# Reshaping a nanobody against a SiaC family protein

The surface this nanobody covers is made mostly of beta strands, with a little loop at the edges, and mixes hydrophobic, polar and charged side chains. It belongs to the target, a SiaC family regulatory phosphoprotein domain-containing protein from unclassified Candidatus Cloacimonadota. Every structure and binding verdict here is computed, not measured.

Target sequence: MEPYILTATKYTPYIELDLNMGTLKIIGDSYPENALELYQPLFTKIDVYFAEKIQILDIYLQIDYLNTSSSKMLIDFFTKLSEYFDKGNQISAIWKYPEDDEDYREQCMMFLEEAHFPYQLVGSAY

Starting nanobody: QVQLVESGGGLVQAGGSLRLSCAASGSIESIFRRGWYRQAPGKQRELVAAISFGGATVYADSVKGRFTLSRDNAKNTVYLQMNSLKPEDTAVYYCNVNTNDAYWGQGTQVTVSS

Predicted complex (target, then binder):
């Protein structure tokens, strides 16, 4: 099974979903004109992945900017991941953020505070 | 980057036991999951056992009750105790560490003779 890969653009992040490994990477800024078009194909693949049996998904996020539509998509995604976690799937997330940006750290926490799955918010020099 | 040192493979008769080990070093602070995969000839690489950063473990159905994954956090090492080995367990076993990238050991052959 080949990974699902979207290369980064100026306005959209790098996305890599490797279902053989159970990994998802989203790296870069996200302010597309059409967040649904960007994210819906990814979310559909993840829904299918969790549909038949208990699965593992490790999620790596390094996103410094999210426009309003991307934020809404990510909130909905995290809600759905929590539902999958509640069914017994092994889901975890690590979100790297610029270590000197406390306002952004708090914004990331707003996405994560309702998550049912284990997560880490990691400050890094980048 | 993450460096992996693995050991413990070999030839064993059916019903026997082996213990694999894998020590990780380097940039280990963002490890999601570590464990073992295996690949038999003509088959895709498959998960055998893994442990997440929160301590949750998972096992392939074919090895449940026979294989035990454990870790020693002080040594950054995971172990796979393989008991009641069967010929169908014959494969190259790979240590795996997941961070924002996947890291793999060189693989160790496990051969279970009948």
């Amino acid at each position: 099974m080949e990974p699902y890969i979207l290369t980064a653009t100026k306005y959209t992040p790098y996305i890599e979903l490797d279902l053989n490994m159970g990994t998802l990477k989203i790296i870069g800024d996200s302010y597309p004109e059409n967040a649904l078009e960007l994210y819906q194909p990814l979310f559909t693949k993840i829904d299918v992945y969790f549909a038949e049996k208990i699965q593992i998904l490790d999620i790596y996020l390094q996103i410094d900017y999210l426009n309003t539509s991307s934020s809404k998509m990510l909130i909905d995604f995290f809600t759905k991941l929590s539902e999958y976690f509640d069914k017994g799937n092994q889901i975890s997330a690590i979100w790297k953020y610029p270590e000197d940006d406390e306002d952004y750290r708090e914004q990331c926490m707003m996405f994560l505070e309702e998550a049912h799955f284990p997560y880490q918010l990691v400050g890094s020099a980048y | 980057q993450v460096q992996l040192v693995e050991s413990g493979g070999g030839l064993v008769q059916a019903g026997g036991s082996l213990r694999l080990s894998c020590a990780a070093s380097g940039s280990i602070e963002s490890i999601f999951r570590r464990g073992w995969y295996r690949q038999a000839p003509g088959k895709q690489r498959e998960l055998v056992a893994a442990i997440s950063f929160g301590g949750a473990t998972v096992y392939a159905d074919s090895v449940k009750g026979r294989f035990t994954l454990s870790r020693d956090n002080a040594k950054n090492t995971v172990y796979l105790q393989m008991n009641s080995l069967k010929p169908e367990d014959t494969a190259v076993y790979y240590c795996n560490v997941n961070t924002n990238d996947a890291y793999w050991g060189q693989g160790t052959q496990v051969t279970v003779s009948s």

Numbering runs sequentially along each chain, not by an antibody scheme. Residues belong to the binder unless marked as the target's. Each mutant is built on and compared with the baseline, the best design so far.

## Arginine 33 to leucine, alanine 56 to glycine, asparagine 100 to aspartate, alanine 102 to glycine

Q: As a quick check, is this mutant a predicted gain, loss or wash?

A: A loss. In CDR1, Arg33 forms a salt bridge with target Asp58 and a hydrogen bond to the target's Met21 backbone; leucine can make neither. The pose shifts and Arg34 takes over those bonds, but Phe32 leaves target Asp58, Ile59 and Tyr60, and position 100 loosens. The glycines replace marginal contacts. No single substitution can be blamed.

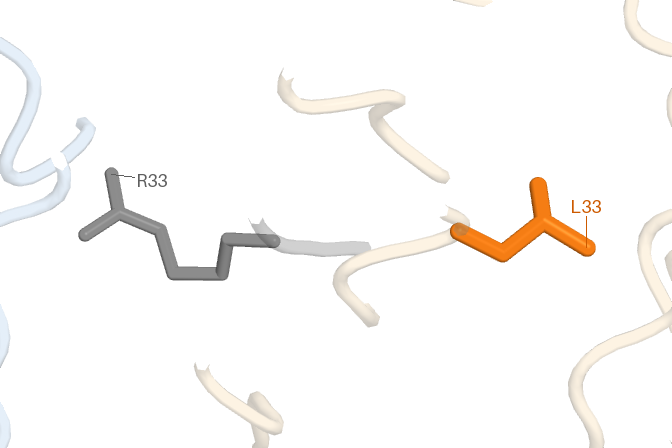
Arginine 33 to leucine, with the old binder overlaid on the new pose and no target residue near enough to draw; close-ups show old side chains gray, new ones orange and target residues blue. Here and below, any dashes link polar atoms that lie close in one sampled model; the discussion ignores those that don't recur across predictions.

## Phenylalanine 32 to tryptophan, arginine 33 to lysine

Q: Is any binding penalty predicted for this pair?

A: Yes, a large one, and the mutant cannot be placed reliably on the target. Phe32 normally rests against target Asp58, Ile59, Tyr60, Ala93 and Ile94. Tryptophan may be too bulky there, though the lysine could also contribute.

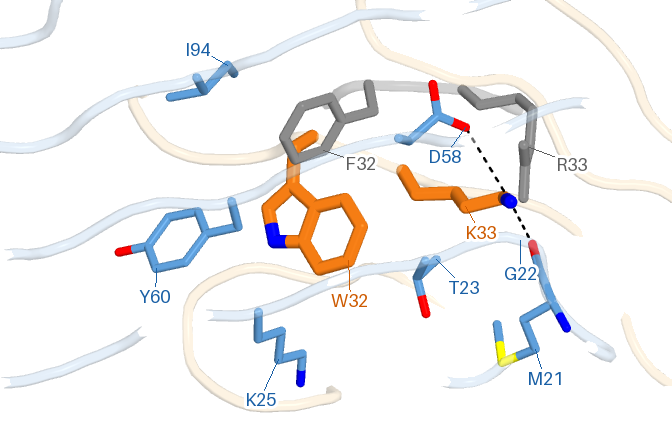
Phenylalanine 32 to tryptophan and arginine 33 to lysine, near target Met21, Asp58, Tyr60 and Ile94.

## Asparagine 98 to glutamine

Q: Does this substitution favor or disfavor predicted binding?

A: It favors binding and becomes the baseline. In CDR3, Asn98 only grazes the target, whereas glutamine, one methylene longer, hydrogen-bonds to target Lys25. The extra reach probably helps. Phe32 also gains target Thr23 and Lys25 while leaving Ala93, and Arg33 adds a bond to the target's Gly22 backbone.

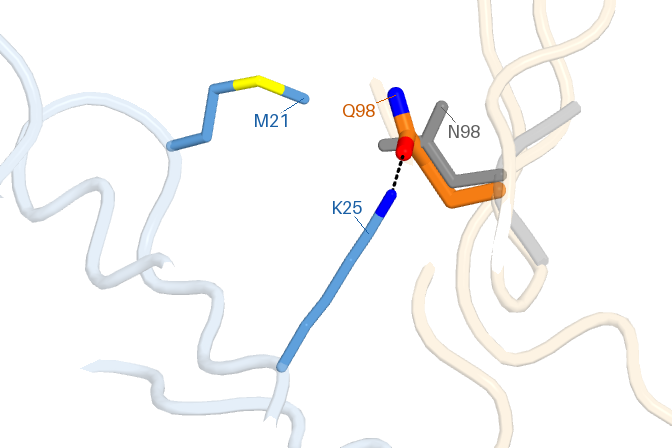
Asparagine 98 to glutamine beside target Met21 and Lys25, with the old binder overlaid on the new pose.

## Phenylalanine 32 to serine

Q: True or false: is this mutant predicted to bind more weakly?

A: True, much more weakly. The ring's broad contact shrinks to a brush with target Asp58 and Ile94, and Thr99 loses its backbone bond to target Lys25. Small, polar serine probably leaves a hydrophobic patch uncovered.

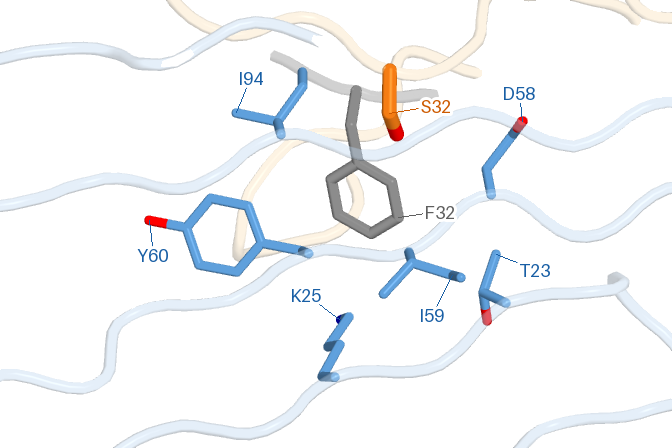
Phenylalanine 32 to serine, near target Asp58, Ile59, Tyr60 and Ile94.

## Phenylalanine 32 to leucine

Q: Is predicted binding preserved, improved or reduced?

A: Reduced, though less than with serine. Leucine still covers target Asp58, Ile59, Tyr60 and Ile94, but misses Thr23 and Lys25, and Gln98 loses its hydrogen bond. A smaller hydrophobe seems to do only part of the ring's job here.

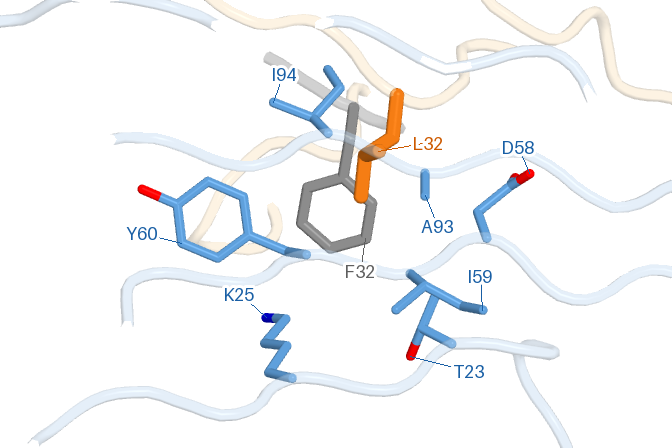
Phenylalanine 32 to leucine, near target Thr23, Lys25, Tyr60 and Ile94.

## Serine 30 to aspartate, alanine 102 to serine

Q: If the binder carried both, would predicted binding get stronger?

A: Yes, and both join the baseline. Ser30 hardly engages the target, while Asp30 forms a salt bridge with target Lys96 and a hydrogen bond to target Tyr60. Asp101 also gains a backbone bond to target Lys25. Position 102 stays peripheral, so the new charge pair is the likelier cause, though it is not tested alone.

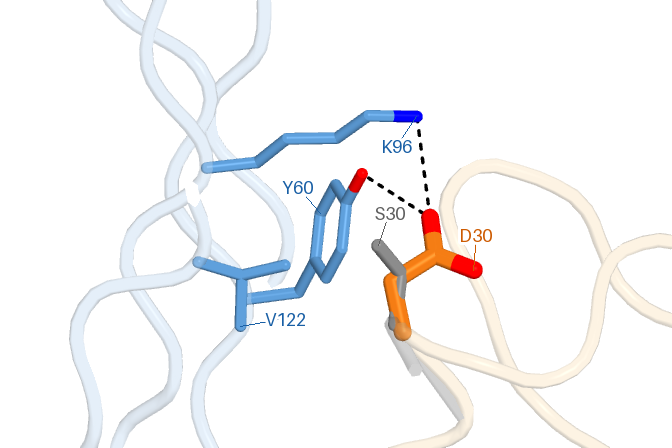
Serine 30 to aspartate, near target Tyr60, Lys96 and Val122.

## Glutamate 29 to aspartate, phenylalanine 32 to leucine, glycine 54 to serine, threonine 99 to glutamine

Q: Do these four add up to a predicted gain, loss or wash?

A: A gain, and all are carried forward. In CDR2, Ser54 meets target Pro118, which glycine does not steadily reach. Thr57 gains a backbone bond to target Gln90, and Asp30 reaches target Val122. Gln99 keeps threonine's backbone bond to target Lys25, Asn100 loses its own, and Asp29 stays marginal. Leu32, unfavorable alone, again covers less than phenylalanine, so its companions may be compensating.

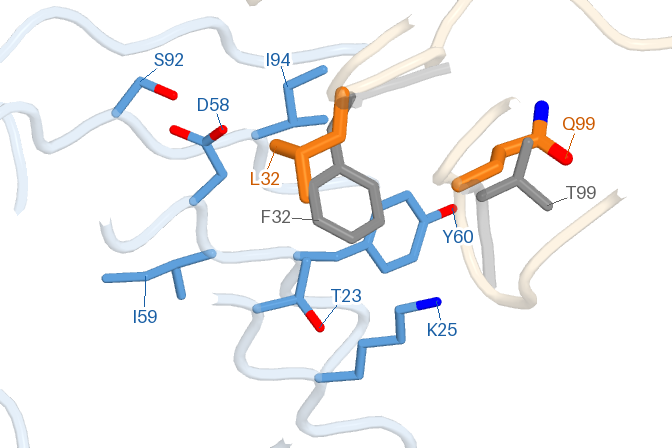
Phenylalanine 32 to leucine and threonine 99 to glutamine, near target Lys25, Asp58, Tyr60 and Ile94.

## Arginine 33 to tyrosine, asparagine 96 to leucine

Q: Does this pair carry a predicted binding penalty?

A: Yes, a heavy one, with no trustworthy pose. Tyrosine lacks the positive charge that pairs with target Asp58, a plausible cause. Asn96 only skims target Met21, but its replacement cannot be cleared of blame.

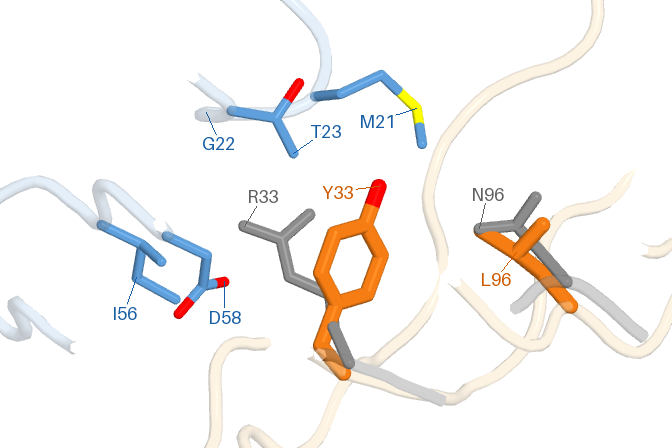
Arginine 33 to tyrosine and asparagine 96 to leucine, near target Met21, Gly22 and Asp58.

## Aspartate 30 to glutamate, isoleucine 31 to leucine, serine 54 to glycine, threonine 57 to methionine

Q: Is this set expected to favor or disfavor binding?

A: It strongly disfavors binding. The longer Glu30 keeps the salt bridge with target Lys96 but loses target Tyr60. Gly54 gives up target Pro118, Met57 drops the backbone bond to target Gln90, and position 31 remains marginal. These losses may add up.

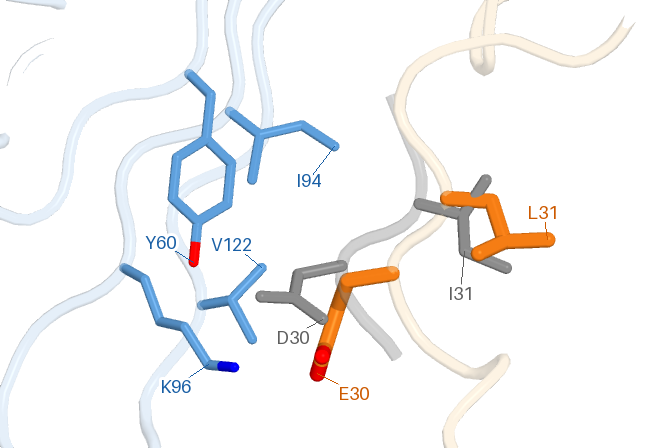
Aspartate 30 to glutamate and isoleucine 31 to leucine, near target Tyr60, Ile94 and Lys96.

## Valine 58 to tyrosine

Q: True or false: does this substitution weaken predicted binding?

A: True. Both side chains lie against target Ile56, so the larger ring buys no new partner. The contacts do not explain the decline.

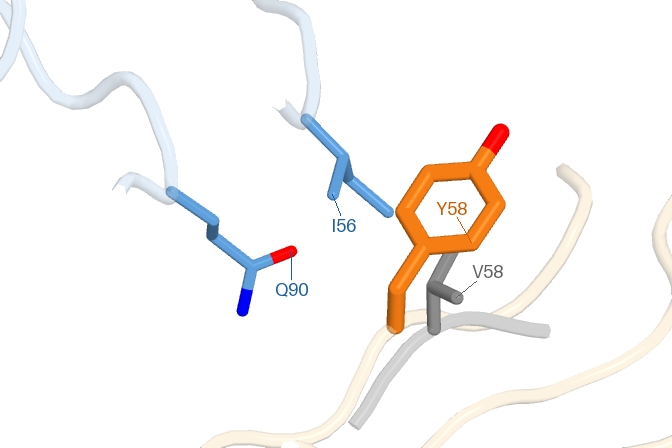
Valine 58 to tyrosine, near target Ile56 and Gln90.

## Glutamine 98 to histidine

Q: Does the modelled binding hold, improve or fall?

A: It falls sharply. Histidine touches target Thr23 and Lys25 but loses glutamine's hydrogen bond and its contact with target Met21. Gln99 and Asp101 also lose their backbone bonds to target Lys25, although Asn100 gains one. Glutamine's long, flexible amide apparently supports this loop better than a ring.

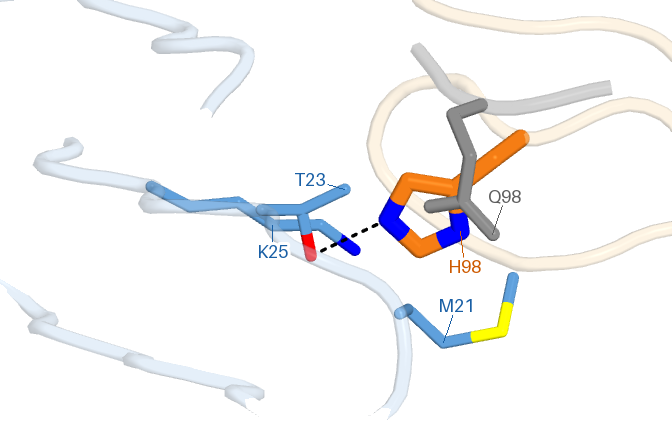
Glutamine 98 to histidine, near target Met21, Thr23 and Lys25.

## Aspartate 30 to threonine

Q: With this substitution, would the binder be expected to bind more strongly?

A: No, far more weakly. Neutral threonine rests on target Ile94 and abandons Tyr60, Lys96 and Val122. Asp29 picks up the salt bridge with target Lys96 without rescuing the mutant, suggesting that the acid's placement matters as well as its charge.

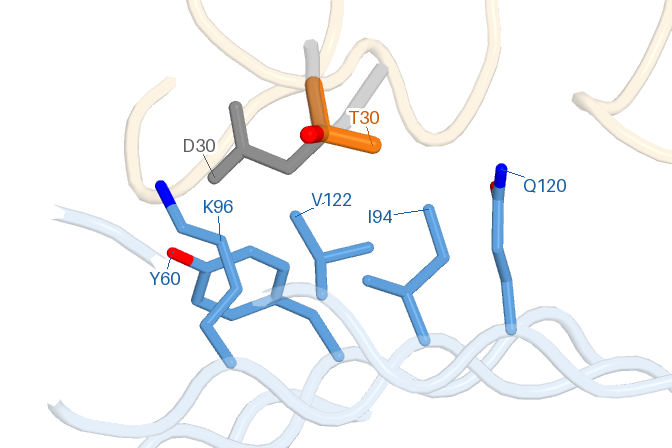
Aspartate 30 to threonine, near target Tyr60, Ile94, Lys96 and Val122.

## Glutamine 99 to tyrosine, serine 102 to glutamine

Q: Is the computed result a gain, loss or wash?

A: A loss. Tyr99 keeps the backbone bond to target Lys25, while Gln102 gives up serine's faint contacts. Elsewhere, Asn100 gains a hydrogen bond to target Gln62, but Thr57, Gln98 and Trp104 lose contacts with target Gln90, Thr23 and Met21, respectively. These trades reveal no clear culprit.

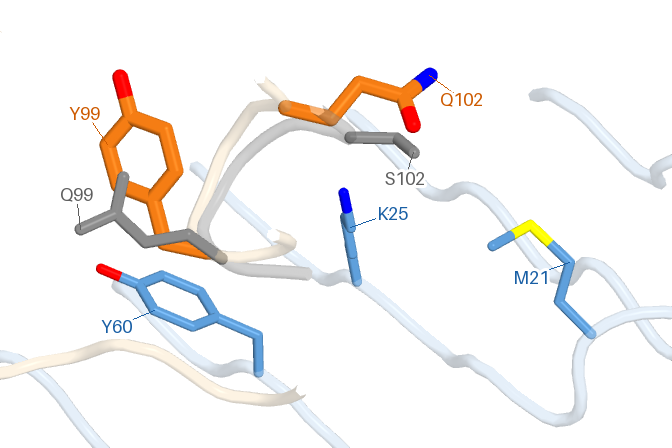
Glutamine 99 to tyrosine and serine 102 to glutamine, near target Met21, Lys25 and Tyr60.

## Asparagine 100 to aspartate, aspartate 101 to arginine

Q: Is there any predicted penalty for these substitutions?

A: None; they bring a bonus and enter the baseline. Position 100 still lies against target Tyr60, and position 101 keeps its backbone bond to target Lys25. Thr57 and Gln98 even lose contacts, so the contacts leave this gain unexplained.

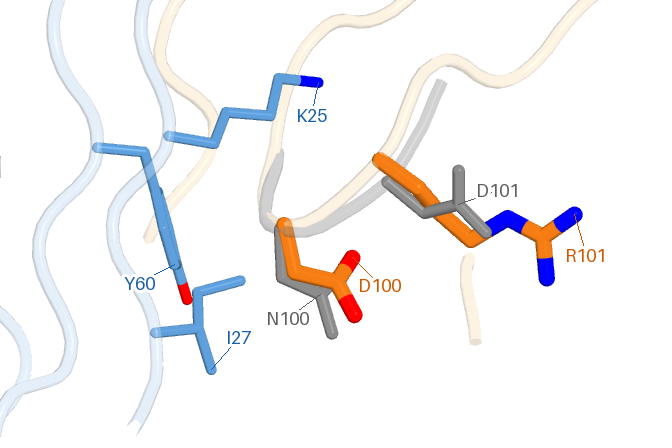
Asparagine 100 to aspartate and aspartate 101 to arginine, near target Lys25, Ile27 and Tyr60.

## Isoleucine 31 to valine, serine 52 to lysine, valine 58 to glutamate, aspartate 100 to glycine

Q: Does the prediction favor or disfavor binding for this mutant?

A: It disfavors binding by a wide margin. Lys52 gains a salt bridge with target Asp58, Glu58 hydrogen-bonds to target Gln90, and Val31 stays peripheral. However, Gly100 nearly loses target Tyr60, and Arg33, Ser54 and Arg101 each shed a contact. The new polar bonds may not repay the cost of burying charges and disturbing neighbors.

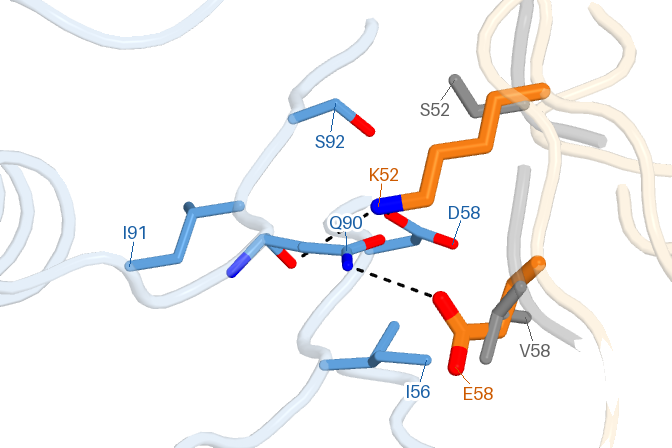
Serine 52 to lysine and valine 58 to glutamate, near target Ile56, Asp58 and Gln90.

## Arginine 33 to proline, aspartate 100 to threonine

Q: True or false: does this pair make a weaker predicted binder?

A: True, far weaker. Proline offers neither charge nor hydrogen-bond donor, and arginine's bonds vanish. The pose shifts, and Asp30 leaves target Tyr60 and Val122. Thr100 trades target Tyr60 for a backbone bond to Lys25. Losing arginine is the likelier cause, though it is not isolated.

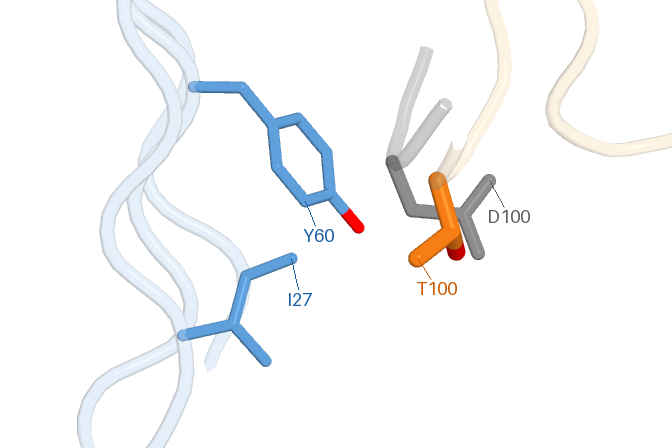
Aspartate 100 to threonine, near target Ile27 and Tyr60.

## Arginine 33 to lysine, aspartate 100 to serine

Q: Is predicted binding preserved, improved or reduced by this pair?

A: Roughly preserved, so the baseline stands. Lysine keeps the salt bridge with target Asp58 and the bond to the target's Met21 backbone, losing the one to Gly22. Ser100 still meets target Tyr60. Lysine's acceptability here points toward tryptophan as the problem in their earlier pairing, although the baseline differs.

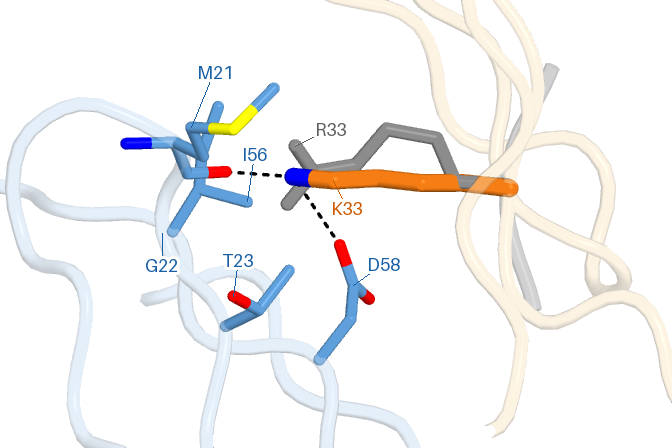
Arginine 33 to lysine, near target Met21, Gly22 and Asp58.

## Leucine 32 to alanine, alanine 56 to glycine

Q: Would carrying these two strengthen predicted binding?

A: No, it would weaken greatly. Ala32 loses all of leucine's steady contacts, and Gln99 loses its backbone bond to target Lys25. Position 56 only brushes target Gln90 either way. As with serine, too little bulk at 32 is the probable explanation.

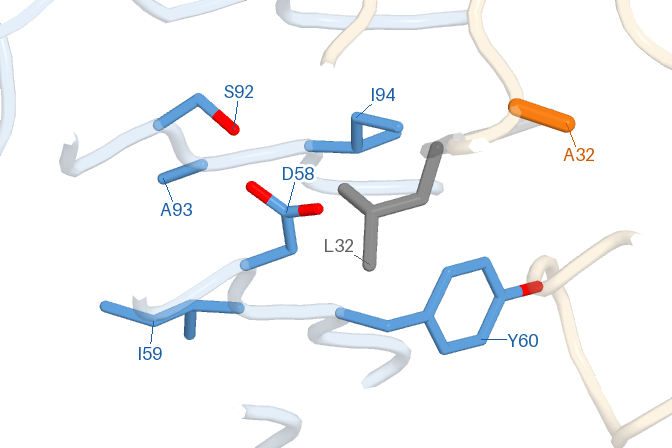
Leucine 32 to alanine, near target Asp58, Ile59, Tyr60 and Ile94.

## Serine 54 to phenylalanine, alanine 56 to asparagine

Q: Is this pair a predicted gain, loss or wash?

A: A loss. Phe54 spreads beyond target Pro118 to Ser92, Tyr119 and Gln120, but neighboring Phe53 loses target Ser92, Ala93 and Tyr119. Asn56 stays marginal. The rings appear to compete for one patch.

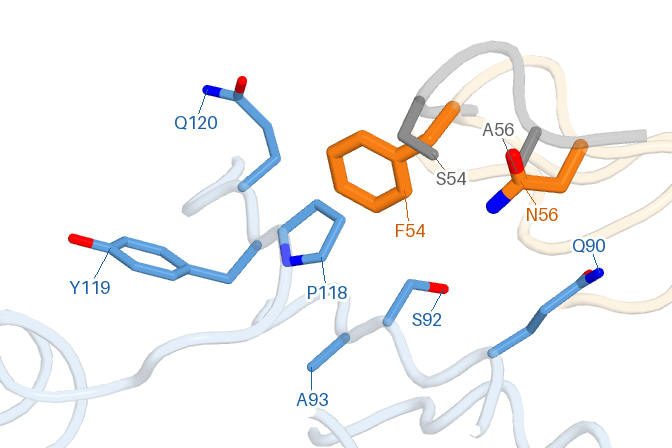
Serine 54 to phenylalanine and alanine 56 to asparagine, near target Gln90, Ser92, Pro118 and Tyr119.

## What this target wants from a binder

The best design is the baseline reached with asparagine 100 to aspartate and aspartate 101 to arginine. It is predicted to bind far better than the start, with a confidently modelled interface.

Final nanobody: QVQLVESGGGLVQAGGSLRLSCAASGSIDDILRRGWYRQAPGKQRELVAAISFSGATVYADSVKGRFTLSRDNAKNTVYLQMNSLKPEDTAVYYCNVQQDRSYWGQGTQVTVSS

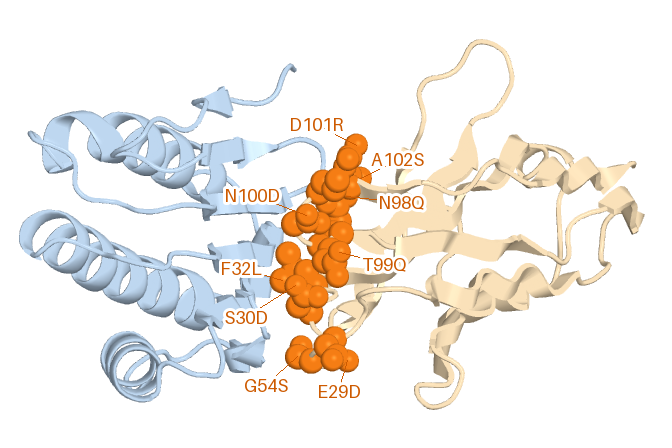
The final complex, with the target pale blue, the binder pale orange and side chains that differ from the start as orange spheres.

In CDR1, the predictions favor aspartate at 30, reaching both Lys96 and Tyr60 of the target; a substantial hydrophobe at 32, phenylalanine or, in the right company, leucine, over target Ile59, Tyr60 and Ile94; and arginine or lysine at 33, facing target Asp58.

In CDR3, they favor glutamine at 98, hydrogen-bonded to target Lys25, which the backbones of 99 and 101 also engage. In CDR2, the preferred arrangement keeps Phe53 on the strands around target Ser92 and Tyr119, a small Ser54 beside target Pro118, and Val58 against target Ile56. Framework residues Tyr37 and Trp104 cover target Met21, though neither is varied.

The predictions argue against a small side chain at 32, threonine at 30, histidine at 98 and tyrosine at 58. Less certainly, because the substitutions come in groups, they discourage an uncharged residue at 33, tryptophan at 32, glutamate at 30 and a second ring beside Phe53.